Biochemist: The target is a HicA family addiction module toxin from Chloroflexota.

Target sequence: MTQKMPSLKPSEIIRALEKAGYRVVRHTGSHAILWKEGITRPIPVPVHPGELKRDLLSKIFKEAGFTEDQFLLFL

Starting nanobody, numbered sequentially along the chain: QVQLQESGGGLVQPGGSLRLSCAASGFTSSKVLLRWYRQAPGEEREFVAFILSGGDQTNYADSVKGRFTISRDNGKNTLYLQMNSLKPEDTAVYFCVAKRLYRPPSWGQGTQVTVSS

The predicted pose of the binder on its target:
Amino acid sequence: MTQKMPSLKPSEIIRALEKAGYRVVRHTGSHAILWKEGITRPIPVPVHPGELKRDLLSKIFKEAGFTEDQFLLFL
Amino acid sequence: QVQLQESGGGLVQPGGSLRLSCAASGFTSSKVLLRWYRQAPGEEREFVAFILSGGDQTNYADSVKGRFTISRDNGKNTLYLQMNSLKPEDTAVYFCVAKRLYRPPSWGQGTQVTVSS
Repeated sequence: MTQKMPSLKPSEIIRALEKAGYRVVRHTGSHAILWKEGITRPIPVPVHPGELKRDLLSKIFKEAGFTEDQFLLFL
Repeated sequence: QVQLQESGGGLVQPGGSLRLSCAASGFTSSKVLLRWYRQAPGEEREFVAFILSGGDQTNYADSVKGRFTISRDNGKNTLYLQMNSLKPEDTAVYFCVAKRLYRPPSWGQGTQVTVSS
């Protein structure tokens, strides 16, 4: 079975967003807060052991401005 | 299968400009991430800029922001890097890189840029 979106840990999502031009600007509770110039709302990424749930991952990359296929290009 | 060929490098004085080109073949232009990387002698490869095909999403390393502009030609499948206000620290081999879905990145052979001090 070919999996289109792999299961990802918070560190892998943060790395992909950093490749896309985001940076971690602070931590708030259990979240890393990512931002880049030109956006009005920072993107929170939960930081916990284990992989993110699929629906949350989808919300994160869509809020970052990417389709699933575009986000996959940064992995 | 994917082929990338850089050109436009050379020797330039500080403050000068160069335009690098990268001719790409062997893929469609949809759903590809196109990038420039550079490598100075004795250093690791450094990200310079990217452009997502099919959209206006671009990004730049802080060290080049405001001086370099990445673009592509709609009709020629060609990636460009316009480099203005060049500094000696911009001296490096510049690589064109293409990332397609489910494939490792493809790298060009590189073109040398030398900014004399």

Structural biologist: Every structure and binding change here is predicted by computer, not measured.

Biochemist: Rank a nanobody carrying N59→W and Y102→D against the starting design. Which binds more strongly?

Structural biologist: The starting design, by a large predicted margin. Its N59, in CDR2, grazes target A20 and G21, while Y102, in CDR3, rests against target K4 and L72. The variant has no reliable placement. Losing the tyrosine ring or adding a bulky tryptophan could each be responsible.

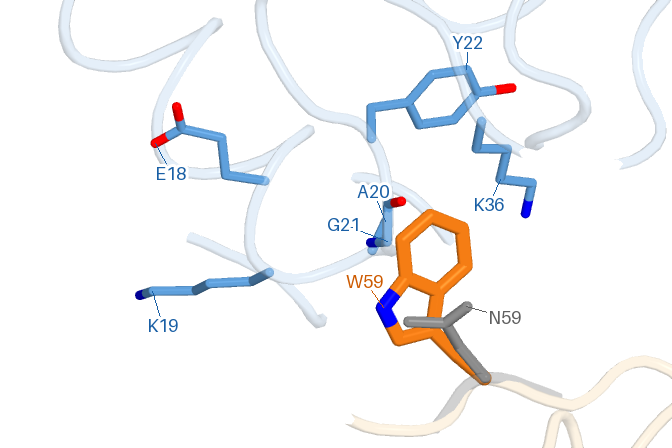
N59→W laid onto the earlier pose near target A20, G21 and K36, with the old side chain gray, the new orange and target residues blue. Dashes in these pictures mark polar contacts in a single prediction; the text goes by what most predictions agree on, which may be fewer bonds.

Biochemist: Suppose someone swaps in L52→H. Is that an upgrade?

Structural biologist: No, a large predicted downgrade. L52, in CDR2, nestles against target F66, Q70 and F74. With histidine the binding geometry becomes uncertain, probably because a polar ring suits those two phenylalanines poorly.

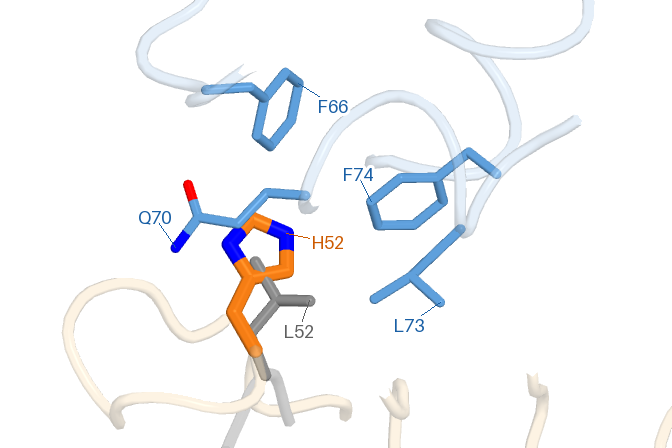
L52→H beside target F66, Q70, L73 and F74.

Biochemist: True or false: with L33→H and R100→K, the nanobody no longer binds as well as the current lead.

Structural biologist: True, it is predicted to bind far less well, with no dependable pose. L33, in CDR1, contacts the target's hydrophobic helix residues L73 and F74, whereas R100, in CDR3, only brushes L73. I suspect the polar histidine, though the swaps aren't separated.

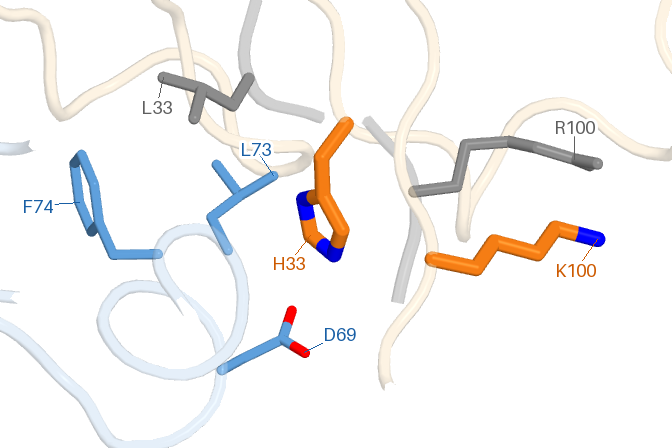
L33→H and R100→K with target D69, L73 and F74.

Biochemist: Tell me whether the variant with L33→I and F50→W gains or loses affinity.

Structural biologist: Neither; predicted affinity is about unchanged, so neither swap is kept. Isoleucine retains the contacts with target L73 and F74. In CDR2, tryptophan keeps F50's contacts with target A20 and F74, reaches F66, and hydrogen-bonds to the K19 backbone. A gain from one swap might mask a cost from the other.

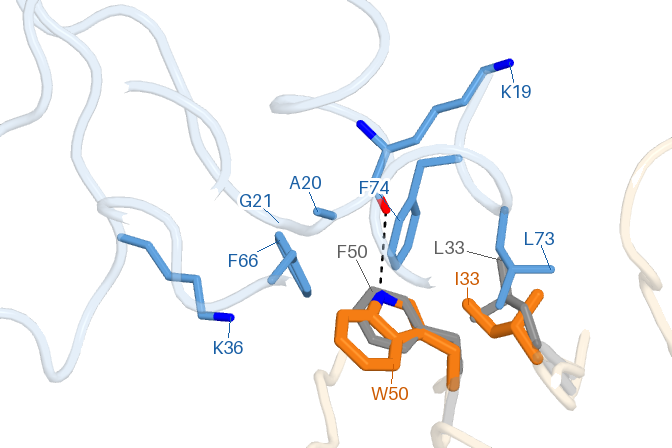
F50→W and L33→I with target K19, A20, F66, L73 and F74.

Biochemist: How does V32→E with L33→I rank against the current lead?

Structural biologist: The lead is predicted to bind more strongly. V32, in CDR1, lightly touches target L73, and the variant can't be placed with confidence. Isoleucine held its contacts in the previous variant, so a new charge beside this hydrophobic patch is a plausible culprit.

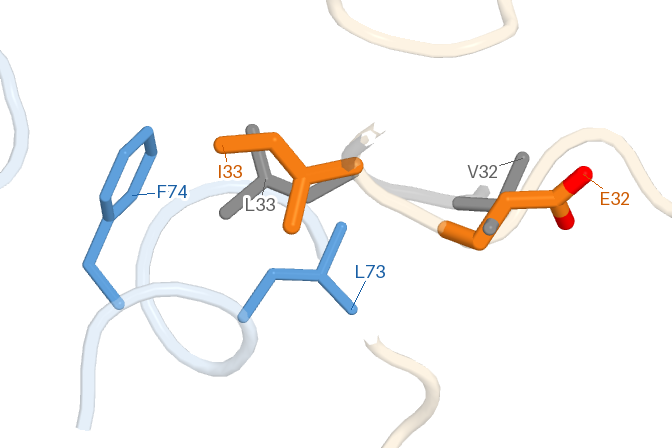
V32→E and L33→I near target L73 and F74.

Biochemist: Would swapping in L33→R be an upgrade?

Structural biologist: No, a large downgrade in predicted binding, and the pose becomes unreliable. Replacing leucine against target L73 and F74 would likely bury arginine's charge on a greasy surface, which is costly.

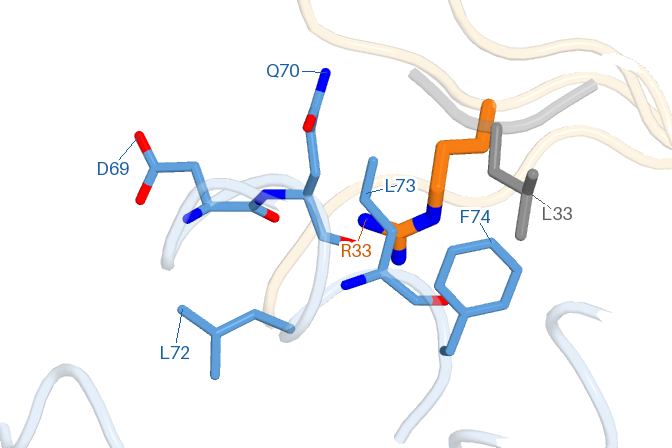
L33→R laid onto the earlier pose near target D69, L73 and F74.

Biochemist: True or false: L33→A binds less well than the current lead.

Structural biologist: True, according to the prediction, and no clear binding mode emerges. Alanine is nonpolar, but its single methyl group probably can't fill the space leucine occupies against target L73 and F74.

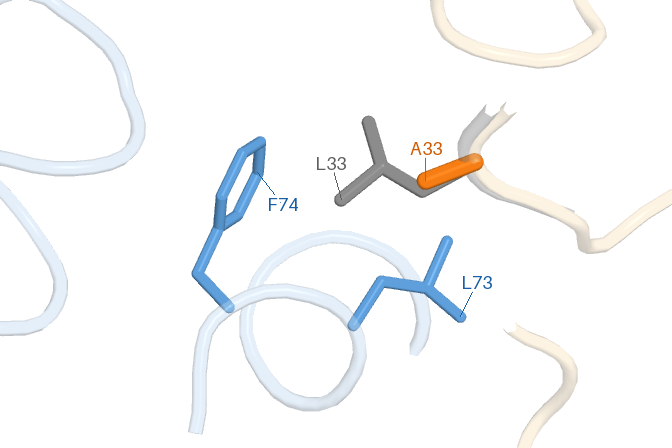
L33→A beside target L73 and F74.

Biochemist: Does the L33→V variant gain or lose affinity?

Structural biologist: It loses predicted affinity, again without a trustworthy pose. Valine is shorter than leucine and branches nearer the backbone, so reaching target L73 and F74 seems to take length as well as hydrophobicity.

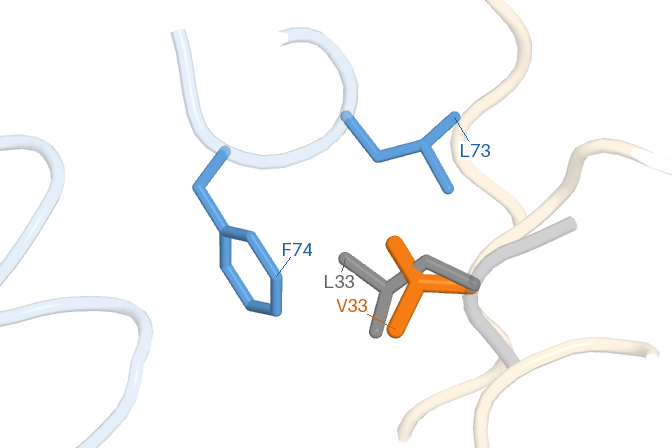
L33→V beside target L73 and F74.

Biochemist: Rank L101→I against the current lead.

Structural biologist: The variant appears stronger in the prediction and becomes the current lead. This CDR3 position touches target D69, L72 and L73 both before and after, so the contacts don't explain the gain. Isoleucine's branching may simply fit that stretch of helix better.

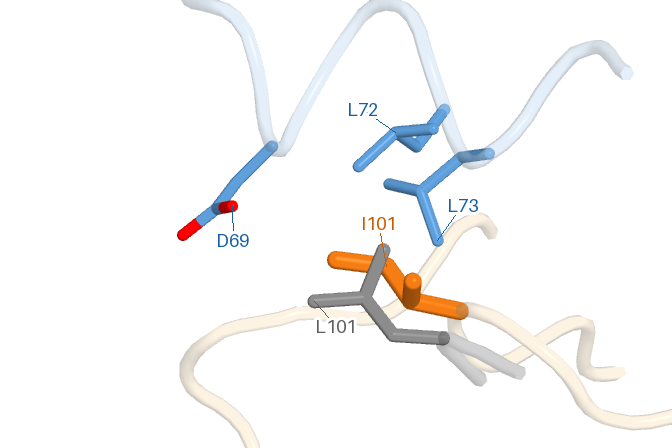
L101→I against target D69, L72 and L73.

Biochemist: Suppose we add K31→R and L33→I. An upgrade?

Structural biologist: No, a predicted downgrade. K31, in CDR1, lies against target D69 and forms a salt bridge with it. Arginine keeps the bridge but loses the packing. I33 still meets target L73 and F74, and binder Y102 picks up target Q3. Either swap could carry the cost.

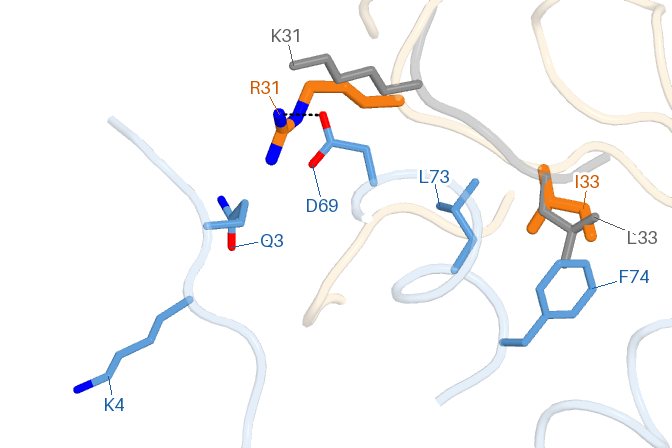
K31→R and L33→I with target Q3, D69, L73 and F74.

Biochemist: True or false: with K31→N, the nanobody falls behind the current lead.

Structural biologist: False; it is expected to bind about as well, and the lead stays. Asparagine still touches target D69 without the salt bridge, and binder Y102 again reaches target Q3. The bridge appears dispensable, perhaps because water competes for both charges.

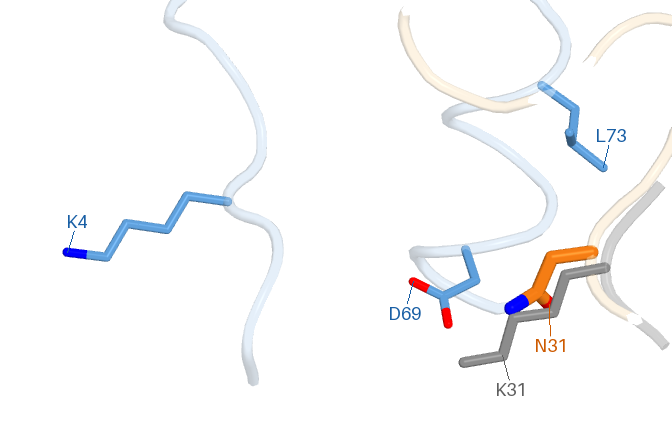
K31→N with target K4, D69 and L73.

Biochemist: Tell me whether L52→G with I101→N gains or loses affinity.

Structural biologist: It loses a great deal of predicted affinity, and its placement is uncertain. Glycine removes the side chain contacting target F66, Q70 and F74, while asparagine puts a polar amide where isoleucine meets D69, L72 and L73. Both plausibly weaken hydrophobic packing.

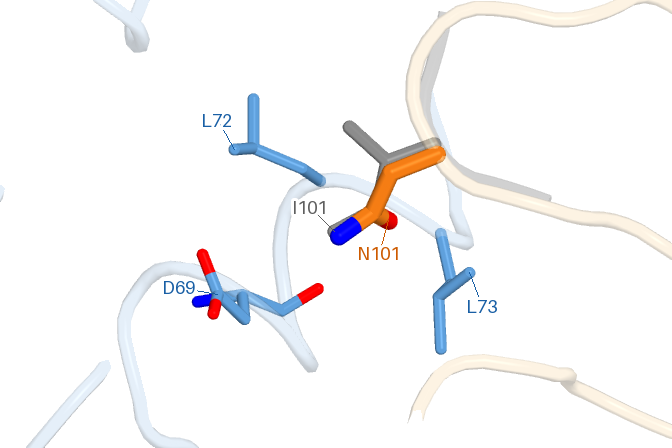
I101→N laid onto the earlier pose near target D69, L72 and L73.

Biochemist: Which is stronger, the current lead or a variant with L33→W and N59→L?

Structural biologist: The lead is predicted to be far stronger; the variant finds no convincing pose. Tryptophan may be too large for leucine's place against target L73 and F74. N59 only skims target A20 and G21, and this pair can't tell us what leucine does there alone.

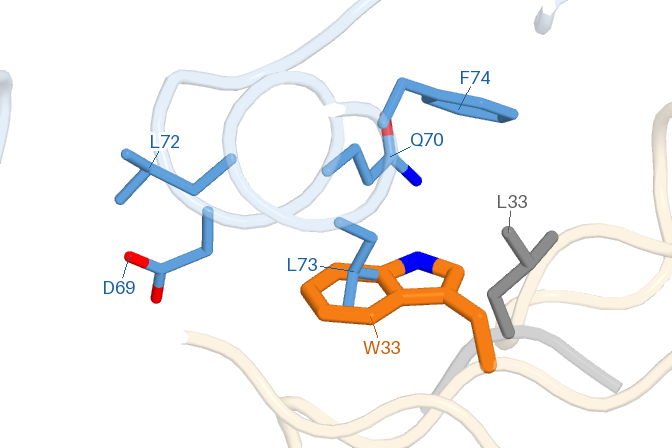
L33→W laid onto the earlier pose near target Q70, L73 and F74.

Biochemist: Suppose someone introduces L52→M and R100→E. Does that improve binding?

Structural biologist: No, it's a predicted downgrade. Methionine keeps leucine's contacts with target F66, Q70 and F74 and adds L73, while position 100 stays marginal to L73. The contacts don't account for the loss; methionine's flexibility or the charge reversal might.

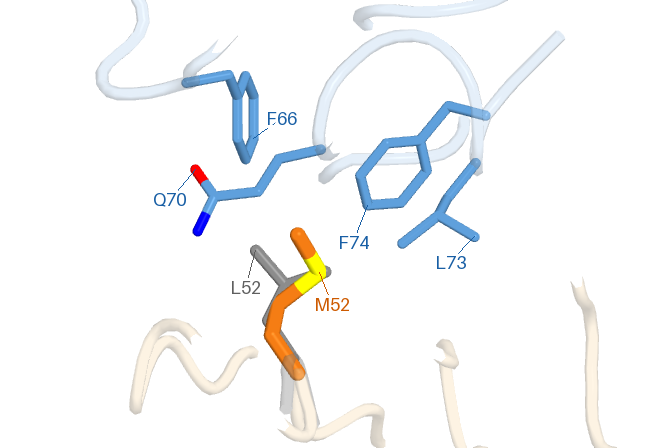
L52→M with target F66, Q70, L73 and F74.

Biochemist: True or false: L52→M with D56→E binds less well than the current lead.

Structural biologist: True, as modelled. Methionine touches target Q70, L73 and F74 but loses F66. In CDR2, D56 only grazes target Q70, and the longer glutamate hydrogen-bonds to it; binder Y102 also gains target Q3. Both methionine variants fall behind, suggesting leucine fits better, though neither isolates that swap.

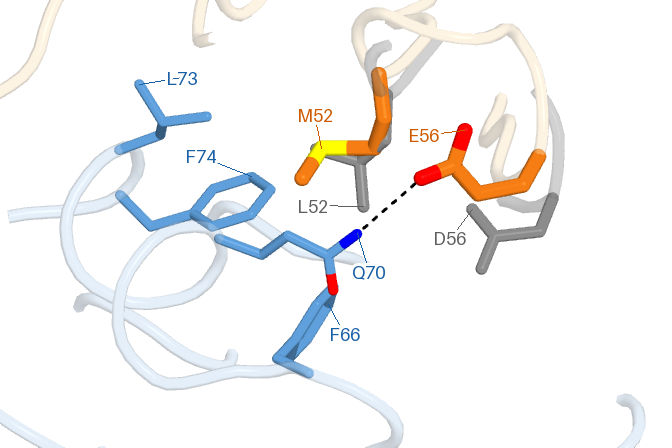
L52→M and D56→E with target F66, Q70, L73 and F74.

Biochemist: Does the variant with K31→Y and F50→W gain or lose affinity?

Structural biologist: It gains predicted affinity, and both swaps join I101 in the current lead. Tyrosine trades the salt bridge for packing against target D69 and Q70. Tryptophan again keeps target A20 and F74 while adding F66 and a hydrogen bond to the K19 backbone. The larger rings plausibly cover more surface, but I can't divide the credit.

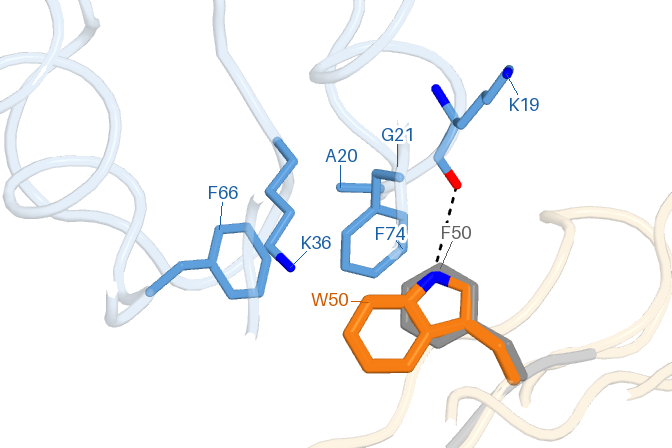
F50→W with target K19, A20, F66 and F74.

Biochemist: Rank L33→Y with R100→K against the current lead.

Structural biologist: The lead wins by a large predicted margin, and the variant's pose is unresolved. R100 has only a glancing contact with target L73, and lysine preserves its charge. More likely, tyrosine's bulk and hydroxyl disturb the fit leucine has with target L73 and F74.

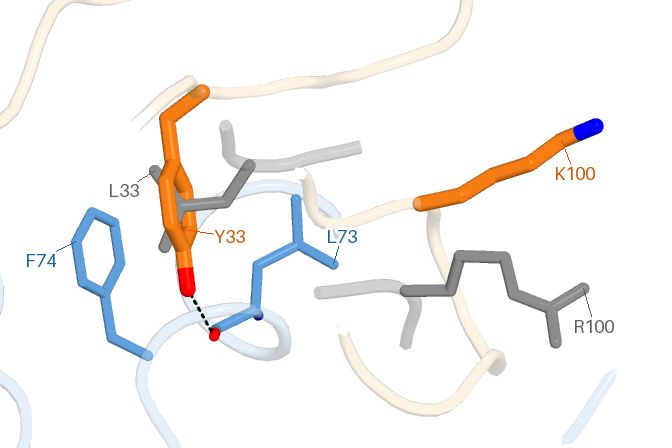
L33→Y and R100→K near target L73 and F74.

Biochemist: Suppose we swap in Y31→N and N59→F. Is that an upgrade?

Structural biologist: Yes, a predicted upgrade, and both are kept. Position 31 goes from packing against target D69 and Q70 to merely brushing them and L73. Position 59 goes from skimming target A20, G21 and K36 to resting its ring against G21 and K36. That new packing is a plausible source of the gain, although the swaps come together.

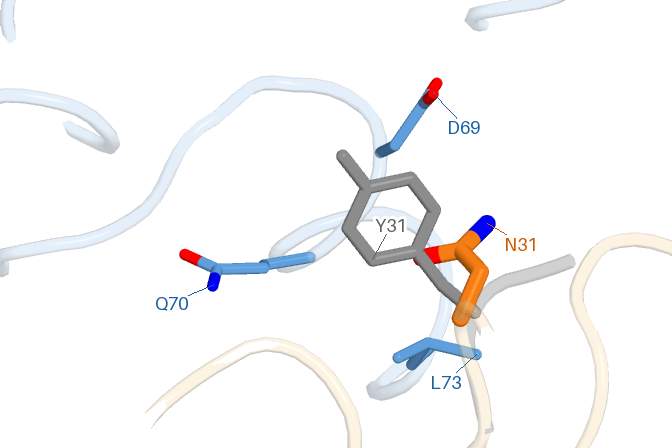
Y31→N beside target D69, Q70 and L73.

Biochemist: Which design is best overall?

Structural biologist: That last variant, carrying K31→N, F50→W, N59→F and L101→I relative to the start. Its predicted binding is far better than the starting design's, with moderate confidence in the interface.

Final sequence: QVQLQESGGGLVQPGGSLRLSCAASGFTSSNVLLRWYRQAPGEEREFVAWILSGGDQTFYADSVKGRFTISRDNGKNTLYLQMNSLKPEDTAVYFCVAKRIYRPPSWGQGTQVTVSS

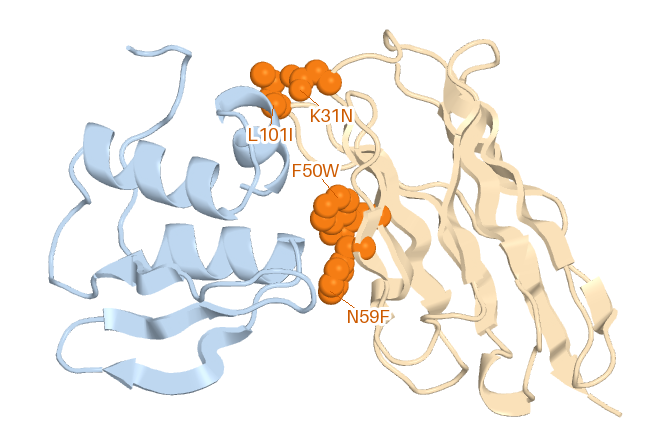
The final complex, with the target pale blue, the binder pale orange and side chains that differ from the start as orange spheres.

Biochemist: So what does this target want from a binder?

Structural biologist: The predictions favor well-fitted hydrophobic side chains around target F66, L72, L73 and F74. That means leucine at binder positions 33 and 52 and isoleucine at 101. The best design also has aromatic rings at 50, against target A20, F66 and F74, and at 59, against G21 and K36, though each arrives with another swap.

Around that core, binder Y102 contacts target K4 and L72 and hydrogen-bonds to the backbone of Q3 and K4. Binder Q57 hydrogen-bonds to the target's G65 backbone, and K99 lies against target L73. Framework K65 forms a salt bridge with target E37, although binder D62 puts a like charge nearby. Position 31 is tolerant and needs no salt bridge to target D69.

The predictions argue against shrinking position 33 or giving it a charge or a ring, and against polar or very small residues at 52 and, less certainly, a polar one at 101. Extra contacts alone don't ensure better predicted binding; the size and shape of the core side chains seem to matter more.